# Designing a three-sided grip on uL24: a trial-by-trial walk along the interface

## The starting design and how it sits

The target is the large ribosomal subunit protein uL24, a component of the ribosome. The binder is a helical miniprotein of 90 residues.

Target sequence: MANVTTDIKRNDTVAVTSGKDKGKQGRVLRVIPDKGRILVEHVGMVKNHVKPNPQKNIKGGIAEQESAIAISNVALVCAKCGPTRVAHKGEGKQKSRVCAKCGSDLTGK

Starting binder sequence: SERFVNAVASAVFLRMHAIAMNPELSLAERKRRLRRTFRGARRMVRASGSPALRQEMIEDHAFYADHMRKRNEEIAEVIEEAVRRLEADQ

Predicted starting complex, target first:
């Protein structure tokens, strides 16, 4: 099993592979390693109904924002292959992320 | 330590995210709470003496400001101000 939590970084493009958002793609906003979760732009959207509260100047309405999803439910997107598994080349600190399908380097700085 | 940096930066990021789009808060209140959060974050960076924590927060904040620009430009500007202040704390 690939170690997805160490392979995905801020600004990567990922695809959701399971769950209600399956098939969506988005940019990683933040990885939350301690919880094994990830925030992805436009993914995991929750709608909150805000009740009016005149005493607090709250008009009410509906708001949406990303909620964290399990990092195991995403896959990194290769520019050539689309969603893919991550493989590694090199050793130690010089390890780089490559697409398991085509071998393209997925490493940014 | 890397665990320390990740834990602190994640906590600040999640709080920033929760405030920025909070439907129970007016825009003015969101700005006020964000500025308070960022003041606390700068204090933590300074107290830690960790260049890694400072850099992680700069990158997190800048990236989130870009994310927010299409949603609420005024909020994005508050976050960008926080980036500039972190950069100046060198």

Nothing here has been measured: the complexes are computer models, and whether a change helps or hurts is judged from those same models.

The starting design lays helix 1 and helix 3 across the target's strands. On helix 1, the binder's F13 rests against the target's L29, R30 and L39, L14 covers I32, and S10 hydrogen-bonds to R30. On helix 3, the binder's E56, E59 and D60 form an acidic cluster facing the target's R10 and R30. Nearby, F63 lies over R10, N11, R27 and L29, D66 pairs with R27, H67 meets L29 and E41, and R71 pairs with E66. At the far end of helix 1, the loop residue P23 touches N48, V50 and A63.

Each trial below changes the running best, meaning the best design so far.

## Helix 1 over the strands

Trial 1 makes S10D + F13E. In the starting design, S10 hydrogen-bonds to the target's R30, and F13 sits against L29, R30 and L39. The changes are predicted to diminish binding strongly, and the starting design stays the running best. The model no longer places the binder reliably, so no new contacts can be read. A likely problem is that F13E puts a charge beside the greasy L29 and L39, though S10D may share the blame.

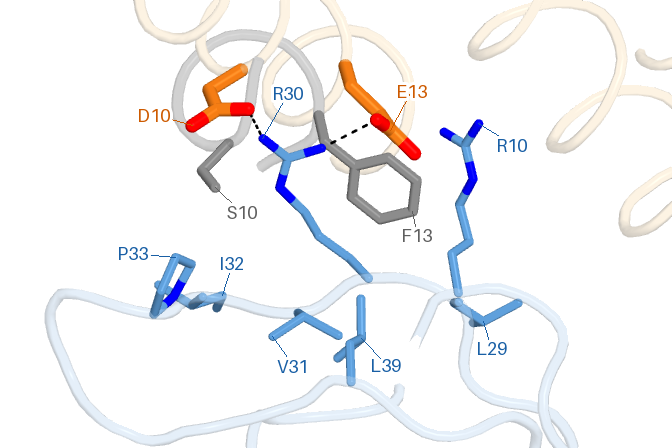
Close-up of S10D and F13E near the target's L29, R30 and L39, with the old side chains gray, the new ones orange and the target's residues blue. These views use one predicted model apiece and draw its polar contacts as dashes; the text counts only contacts that most of the models share.

## The loop and the edges of helix 3

Trial 2 makes P23A + F38L + D60S. P23 touches the target's N48, V50 and A63; F38 has no steady contact; D60 forms salt bridges with R10 and R30. The predicted effect is neutral, and the changes are not carried forward. A23 keeps only V50, which its neighbor E24 now also touches, while S60 has just a light brush with the two arginines. Serine has no charge to pair with them, yet the prediction shows no net cost for the set.

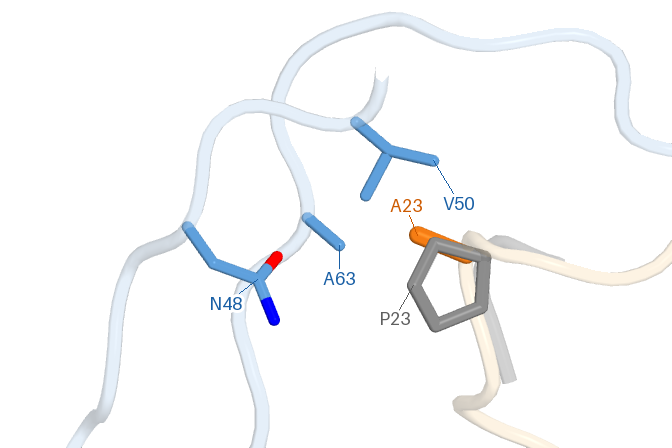
Close-up of P23A beside the target's N48, V50 and A63.

Trial 3 makes A9P + L14M + H67N. A9 only grazes the target's R30, L14 covers I32, and H67 touches L29 and hydrogen-bonds to E41. Together these changes are predicted to diminish binding strongly, so the running best is unchanged. The binder's placement is again unreliable, which leaves the new contacts unknown. A9P is a plausible culprit, because proline fits poorly inside a helix, but the trial cannot separate it from the other two.

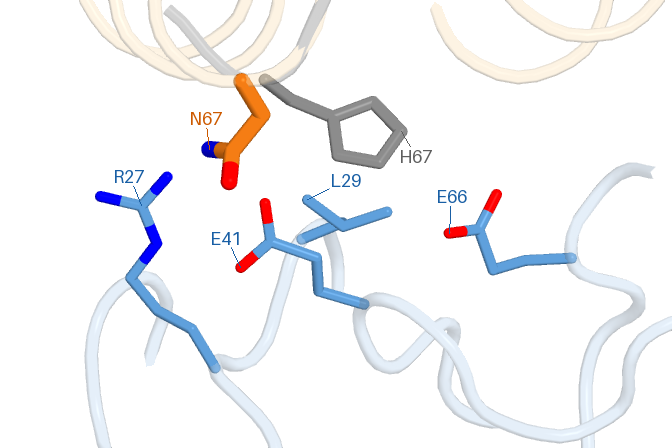
Close-up of H67N near the target's R27, L29, E41 and E66, with the changed binder laid onto the earlier design's pose.

Trial 4 makes A18S + E24D + H61Y. A18 lightly touches the target's Q65, E24 does the same with V50 and I58, and H61 has no steady contact. This trio is predicted to boost binding and becomes the new running best. None of the three positions changes its contacts noticeably. Elsewhere, the binder's R71 gains a hydrogen bond to the backbone of the target's E64, while M21 loses its contact with Q65. These shifts do not clearly explain the gain.

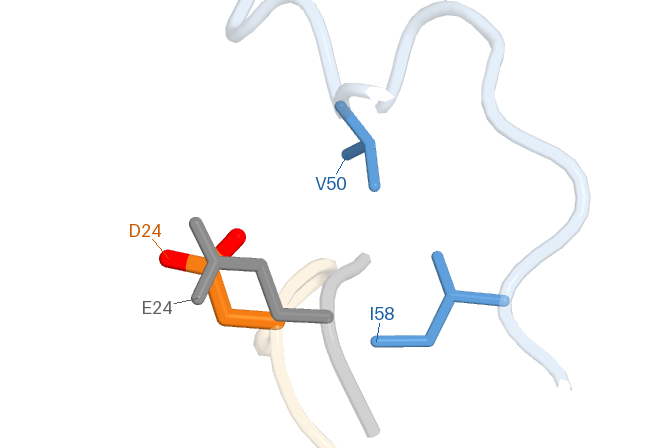
Close-up of E24D near the target's V50 and I58.

Trial 5 makes S10A + L14E + H67Y. S10 hydrogen-bonds to the target's R30, L14 covers I32, and H67 contacts L29 and E41. The predicted effect is negative, and the running best stands. A10 now rests on I32, E14 has only faint contact with I32 and L39, and Y67 keeps both of the histidine's partners. R71 gains a salt bridge with E41, but H17 loses its hydrogen bonds to Q65 and E66, and E56 loses its pairing with R10. One probable factor is L14E, which swaps a greasy side chain for a charged one beside I32.

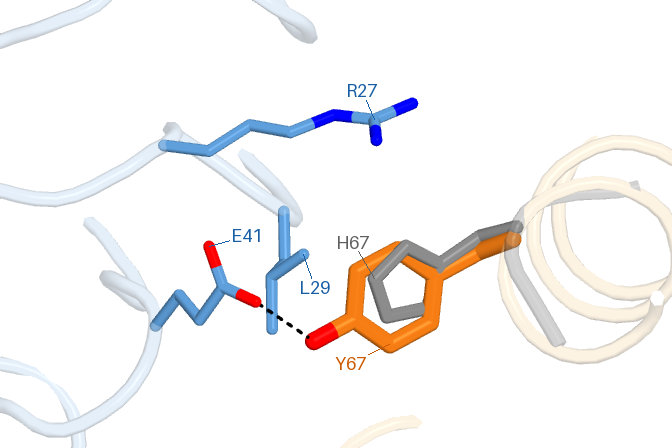
Close-up of H67Y near the target's R27, L29 and E41, with the old binder laid onto the new pose.

## The helix 3 patch around R10 and N11

Trial 6 makes P23A + F63T. In the running best, P23 touches the target's V50 and A63, and F63 spreads over R10, N11, R27 and L29. The pair is predicted to boost binding and is carried forward. T63 still touches R10 and L29 and adds a hydrogen bond to N11, while A23 makes only slight contact with the target. N6 gains a backbone hydrogen bond to R30, M21 returns to Q65, and E59 now lies against R10; H17 gives up its backbone hydrogen bond to Q65. Threonine's hydroxyl, which phenylalanine lacks, probably helps at N11, though P23A may contribute too.

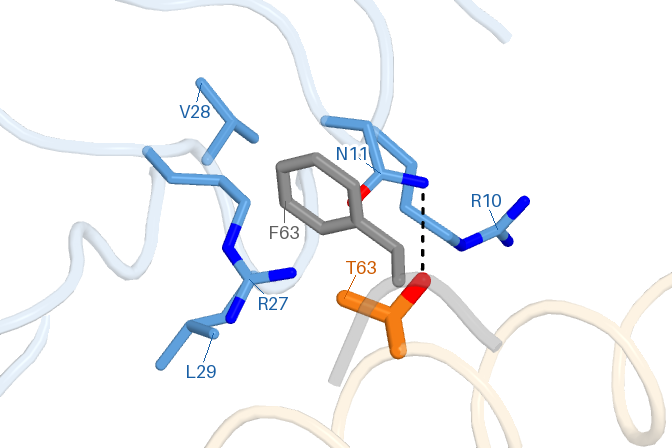
Close-up of F63T among the target's R10, N11, R27, V28 and L29.

Trial 7 makes A9E + T63W + D66I. A9 grazes the target's R30, T63 touches R10 and L29 and hydrogen-bonds to N11, and D66 forms a salt bridge with R27. The predicted effect is strongly negative, and the running best does not move. No dependable placement emerges, so the new contacts stay unknown. D66I removes the charge that paired with R27, a likely loss, but the much bulkier tryptophan or A9E could matter as much.

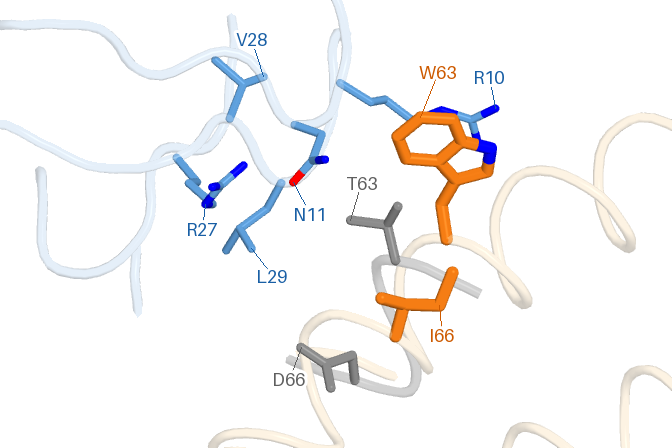
Close-up of T63W and D66I near the target's R10, N11, R27, V28 and L29.

Trial 8 makes S10Y + E59Q. S10 hydrogen-bonds to the target's R30; E59 lies against R10 and forms salt bridges with R10 and K109. The two changes are predicted to diminish binding strongly and are dropped. Y10 rests on R30 and I32 but has no hydrogen bond to R30, and Q59 keeps R10 through a hydrogen bond instead of a salt bridge. N6 loses both R30 and P33, and L14 loses I32. The larger tyrosine may crowd its helix 1 neighbors, though losing the charge at position 59 could also contribute.

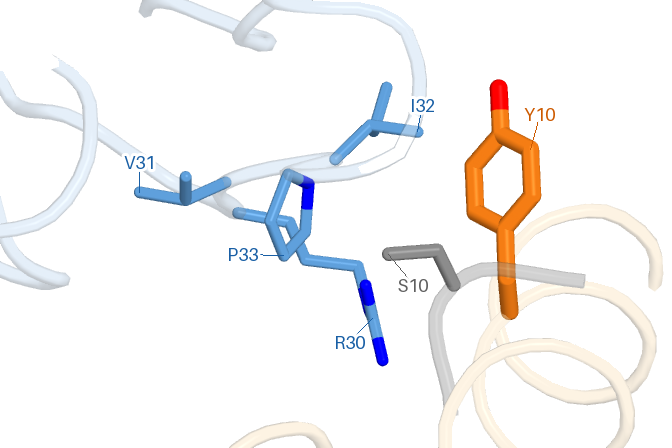
Close-up of S10Y near the target's R30, V31, I32 and P33.

Trial 9 makes N6E + D60M + T63V. N6 makes a backbone hydrogen bond to the target's R30 and touches P33, D60 forms salt bridges with R10 and R30, and T63 holds R10, L29 and N11. Binding is predicted to diminish, and the running best remains. E6 forms a salt bridge with R30 and keeps P33, M60 rests on R30 without a charge pair, and V63 touches R10 and N11 but no longer hydrogen-bonds. H17 also loses L39, and E59 loses its packing on R10. The lost polar and charged pairings probably outweigh the new one from E6.

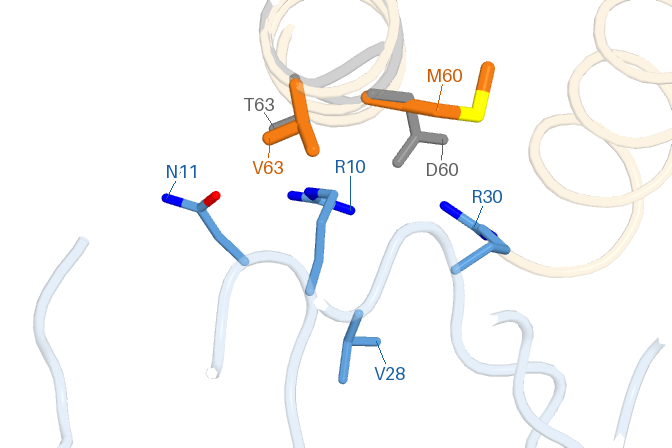
Close-up of D60M and T63V near the target's R10, N11, V28 and R30, with the old binder laid onto the new pose.

## Helix 1, the loop and helix 3 together

Trial 10 makes L14M + A23I + H67Y. L14 covers the target's I32, A23 lightly touches N48, V50 and A63, and H67 contacts L29 and E41. The predicted effect is negative, and nothing is carried forward. M14 rests on L39 instead of I32, I23 has only a weak touch on I62, and Y67 moves its hydrogen bond from E41 to E66 while still touching L29 and E41. The larger isoleucine gains little in the loop, but the contacts do not show which change costs most.

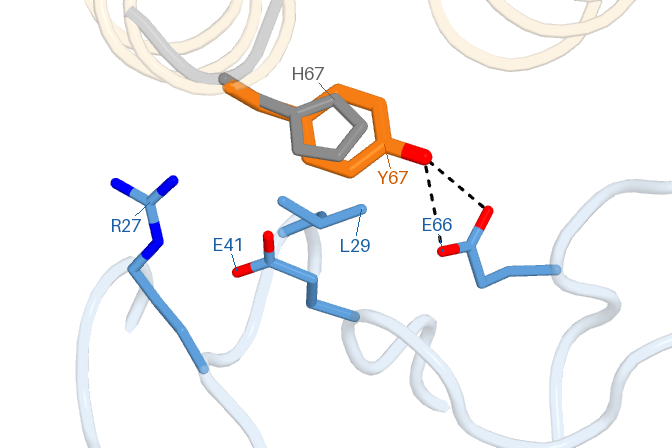
Close-up of H67Y near the target's R27, L29, E41 and E66, with the old binder laid onto the new pose.

Trial 11 makes F13M + L14A + D60K. F13 sits against the target's L29, R30 and L39, L14 covers I32, and D60 pairs with R10 and R30. The set is predicted to diminish binding strongly, leaving the running best in place. The model gives no reliable docking to read contacts from. D60K would set a positive charge facing two arginines, a likely source of repulsion, while the two helix 1 changes may also weaken the greasy contact.

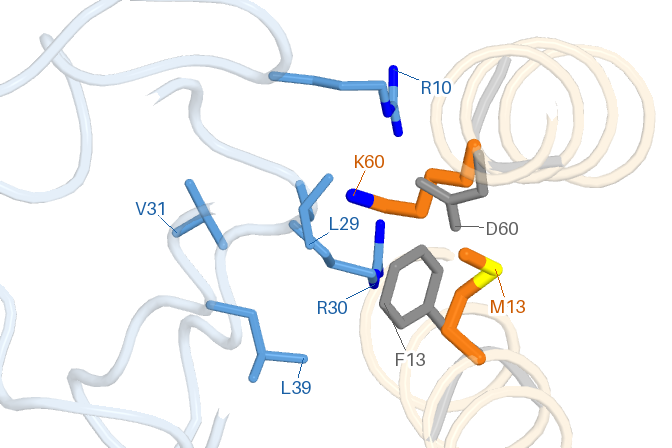
Close-up of F13M and D60K near the target's R10, L29, R30, V31 and L39, with the changed binder laid onto the earlier design's pose.

Trial 12 makes A9D + L14F. A9 grazes the target's R30, and L14 covers I32. The predicted effect is strongly negative, and both changes are set aside. Yet D9 forms a salt bridge with R30, and F14 touches R30 and I32. Meanwhile N6 loses R30 and P33, and E56 loses its salt bridge with R30. D9 may simply compete for an arginine that is already well paired, though the larger F14 could also disturb the fit.

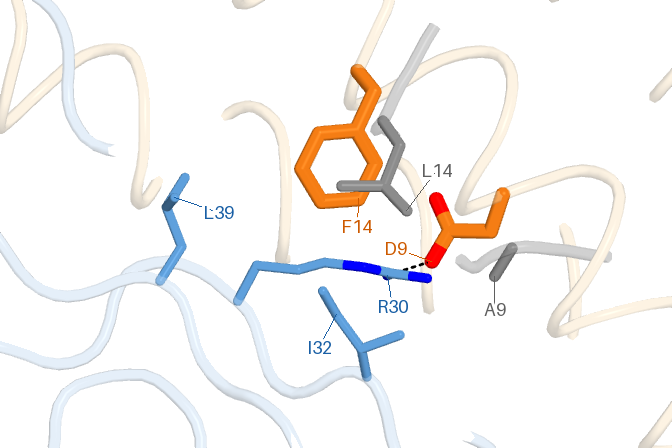
Close-up of A9D and L14F near the target's R30, I32 and L39.

Trial 13 makes A23G + E56D + D60L. A23 is in light contact with the target's N48, V50 and A63, while E56 and D60 both form salt bridges with R10 and R30. Binding is predicted to diminish strongly, so the running best holds. G23 has no steady contact, D56 keeps both salt bridges, and L60 only skims the arginines. H17 loses L39, and E59 loses its packing on R10. Leucine's lack of charge beside two arginines is a probable cost, though the trial does not isolate it.

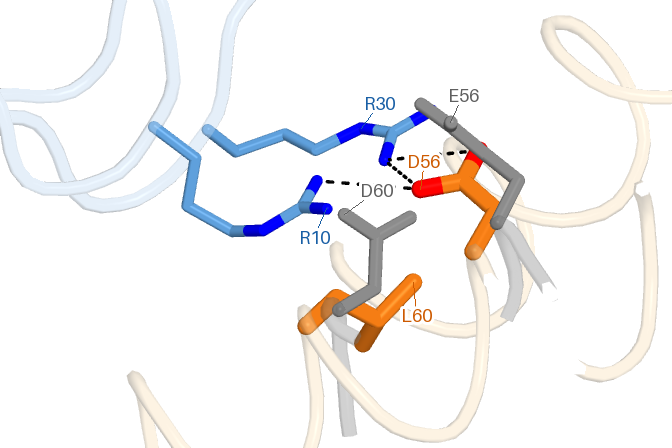
Close-up of E56D and D60L near the target's R10 and R30.

Trial 14 makes A9M + H67N + R71K. A9 grazes the target's R30, H67 touches L29 and hydrogen-bonds to E41, and R71 forms a salt bridge with E66. These changes are predicted to diminish binding strongly, and none is kept. With no trustworthy placement, the new contacts cannot be described. Lysine keeps the positive charge at position 71, so lost charge there is not an obvious explanation; the cause stays open.

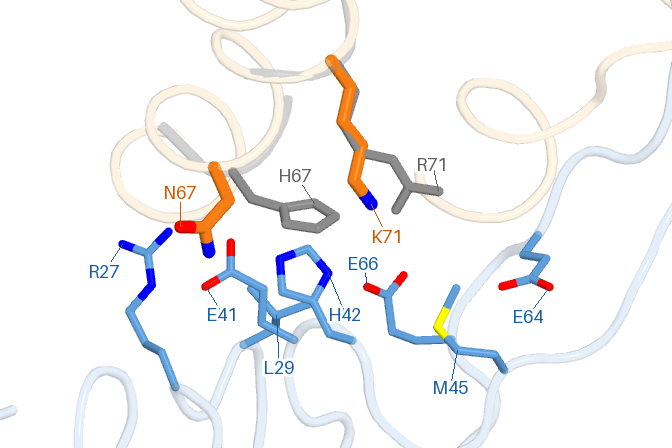
Close-up of H67N and R71K near the target's L29, E41, H42 and E66, with the changed binder laid onto the earlier design's pose.

## The loop beside K59 and G60

Trial 15 makes F4R + D24G + R85D. D24 lightly touches the target's H49, while F4 and R85 have no steady contact. The trio is predicted to boost binding and becomes the running best. G24 now forms backbone-to-backbone hydrogen bonds with K59 and G60, while R4 and D85 still have no steady contact. H17 also reaches Q65, and E29 reaches N57. With no side chain, glycine may let the two backbones approach, but the other two changes cannot be ruled out as contributors.

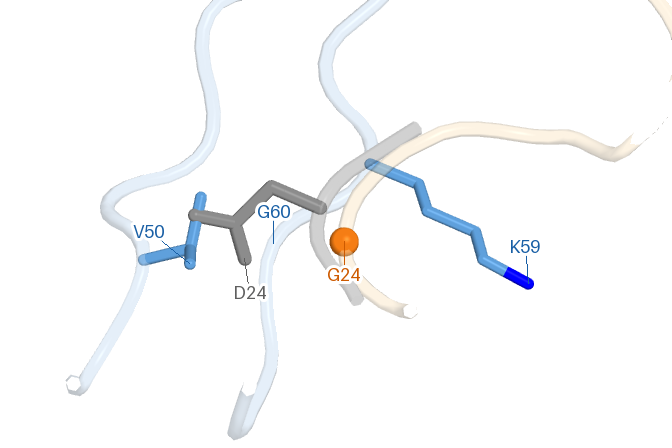
Close-up of D24G near the target's V50, K59 and G60, with the old binder laid onto the new pose.

Trial 16 makes S10D + A23P + G24E. S10 hydrogen-bonds to the target's R30, A23 lightly touches K59, G60, I62 and A63, and G24 holds the backbones of K59 and G60. The predicted effect is negative, and the running best is retained. D10 forms a salt bridge with R30 but sits close to the like-charged D34. P23 touches V50 and A63, and E24 rests on V50 without the backbone hydrogen bonds. H17 gains a backbone hydrogen bond to Q65, but N6 loses R30 and P33, and M21 loses Q65. The lost loop pairing and the D10–D34 repulsion are both plausible costs.

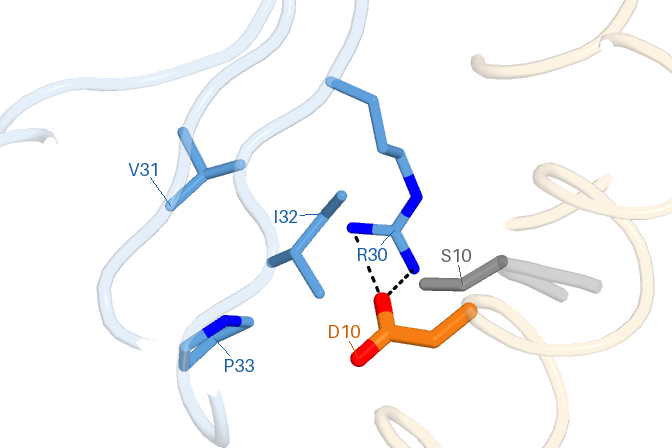
Close-up of S10D near the target's R30, V31, I32 and P33.

## The final design

The overall best is the design from trial 15. It differs from the start by F4R, A18S, P23A, E24G, H61Y, F63T and R85D, and is predicted to bind far better.

Final binder sequence: SERRVNAVASAVFLRMHSIAMNAGLSLAERKRRLRRTFRGARRMVRASGSPALRQEMIEDYATYADHMRKRNEEIAEVIEEAVRDLEADQ

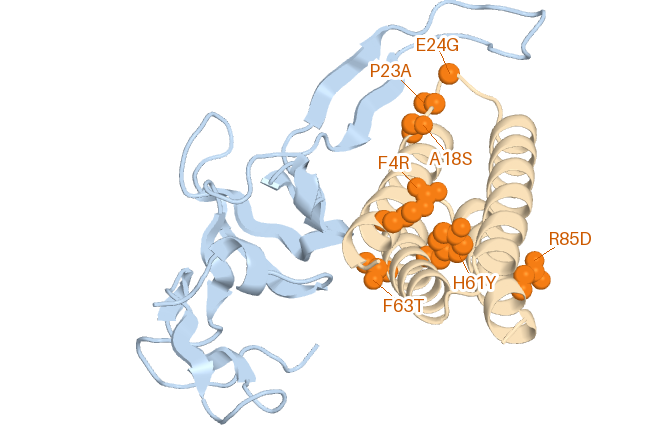
The whole final complex, with the target pale blue, the binder pale orange and the side chains that differ from the start shown as orange spheres.

## What this target wants from a binder

The predictions favor three kinds of contact. Most changes were tested in company, so these are leanings, not proofs.

Over the strands, they favor greasy side chains at binder positions 13 and 14, facing the target's L29, I32 and L39. Every replacement tried there came in a set that did worse, including the greasy M14 and F14, so fit seems to matter as well as polarity. At position 10, small, polar serine is the best choice seen; aspartate, alanine and tyrosine all came in losing sets. Position 9 is best left as alanine.

Around the target's R10 and R30, the predictions favor acids at 56, 59 and 60. Lysine, leucine and methionine at 60 all appeared in losing sets, although serine came in a neutral one, so that acid may not be essential. Threonine suits 63, where it can hydrogen-bond to N11; valine and tryptophan came in losing sets. Keeping D66 opposite R27, H67 by L29 and E41, and R71 near E66 also looks prudent.

In the loop, a small residue at 23 and glycine at 24 accompany the best predictions, with glycine's backbone meeting K59 and G60. What to avoid is positive charge facing the arginines, charge among the greasy strand contacts, and extra acids near D34. A new salt bridge is no guarantee either: D9, D10 and E6 each gained one with R30, in sets that were still predicted to bind less well.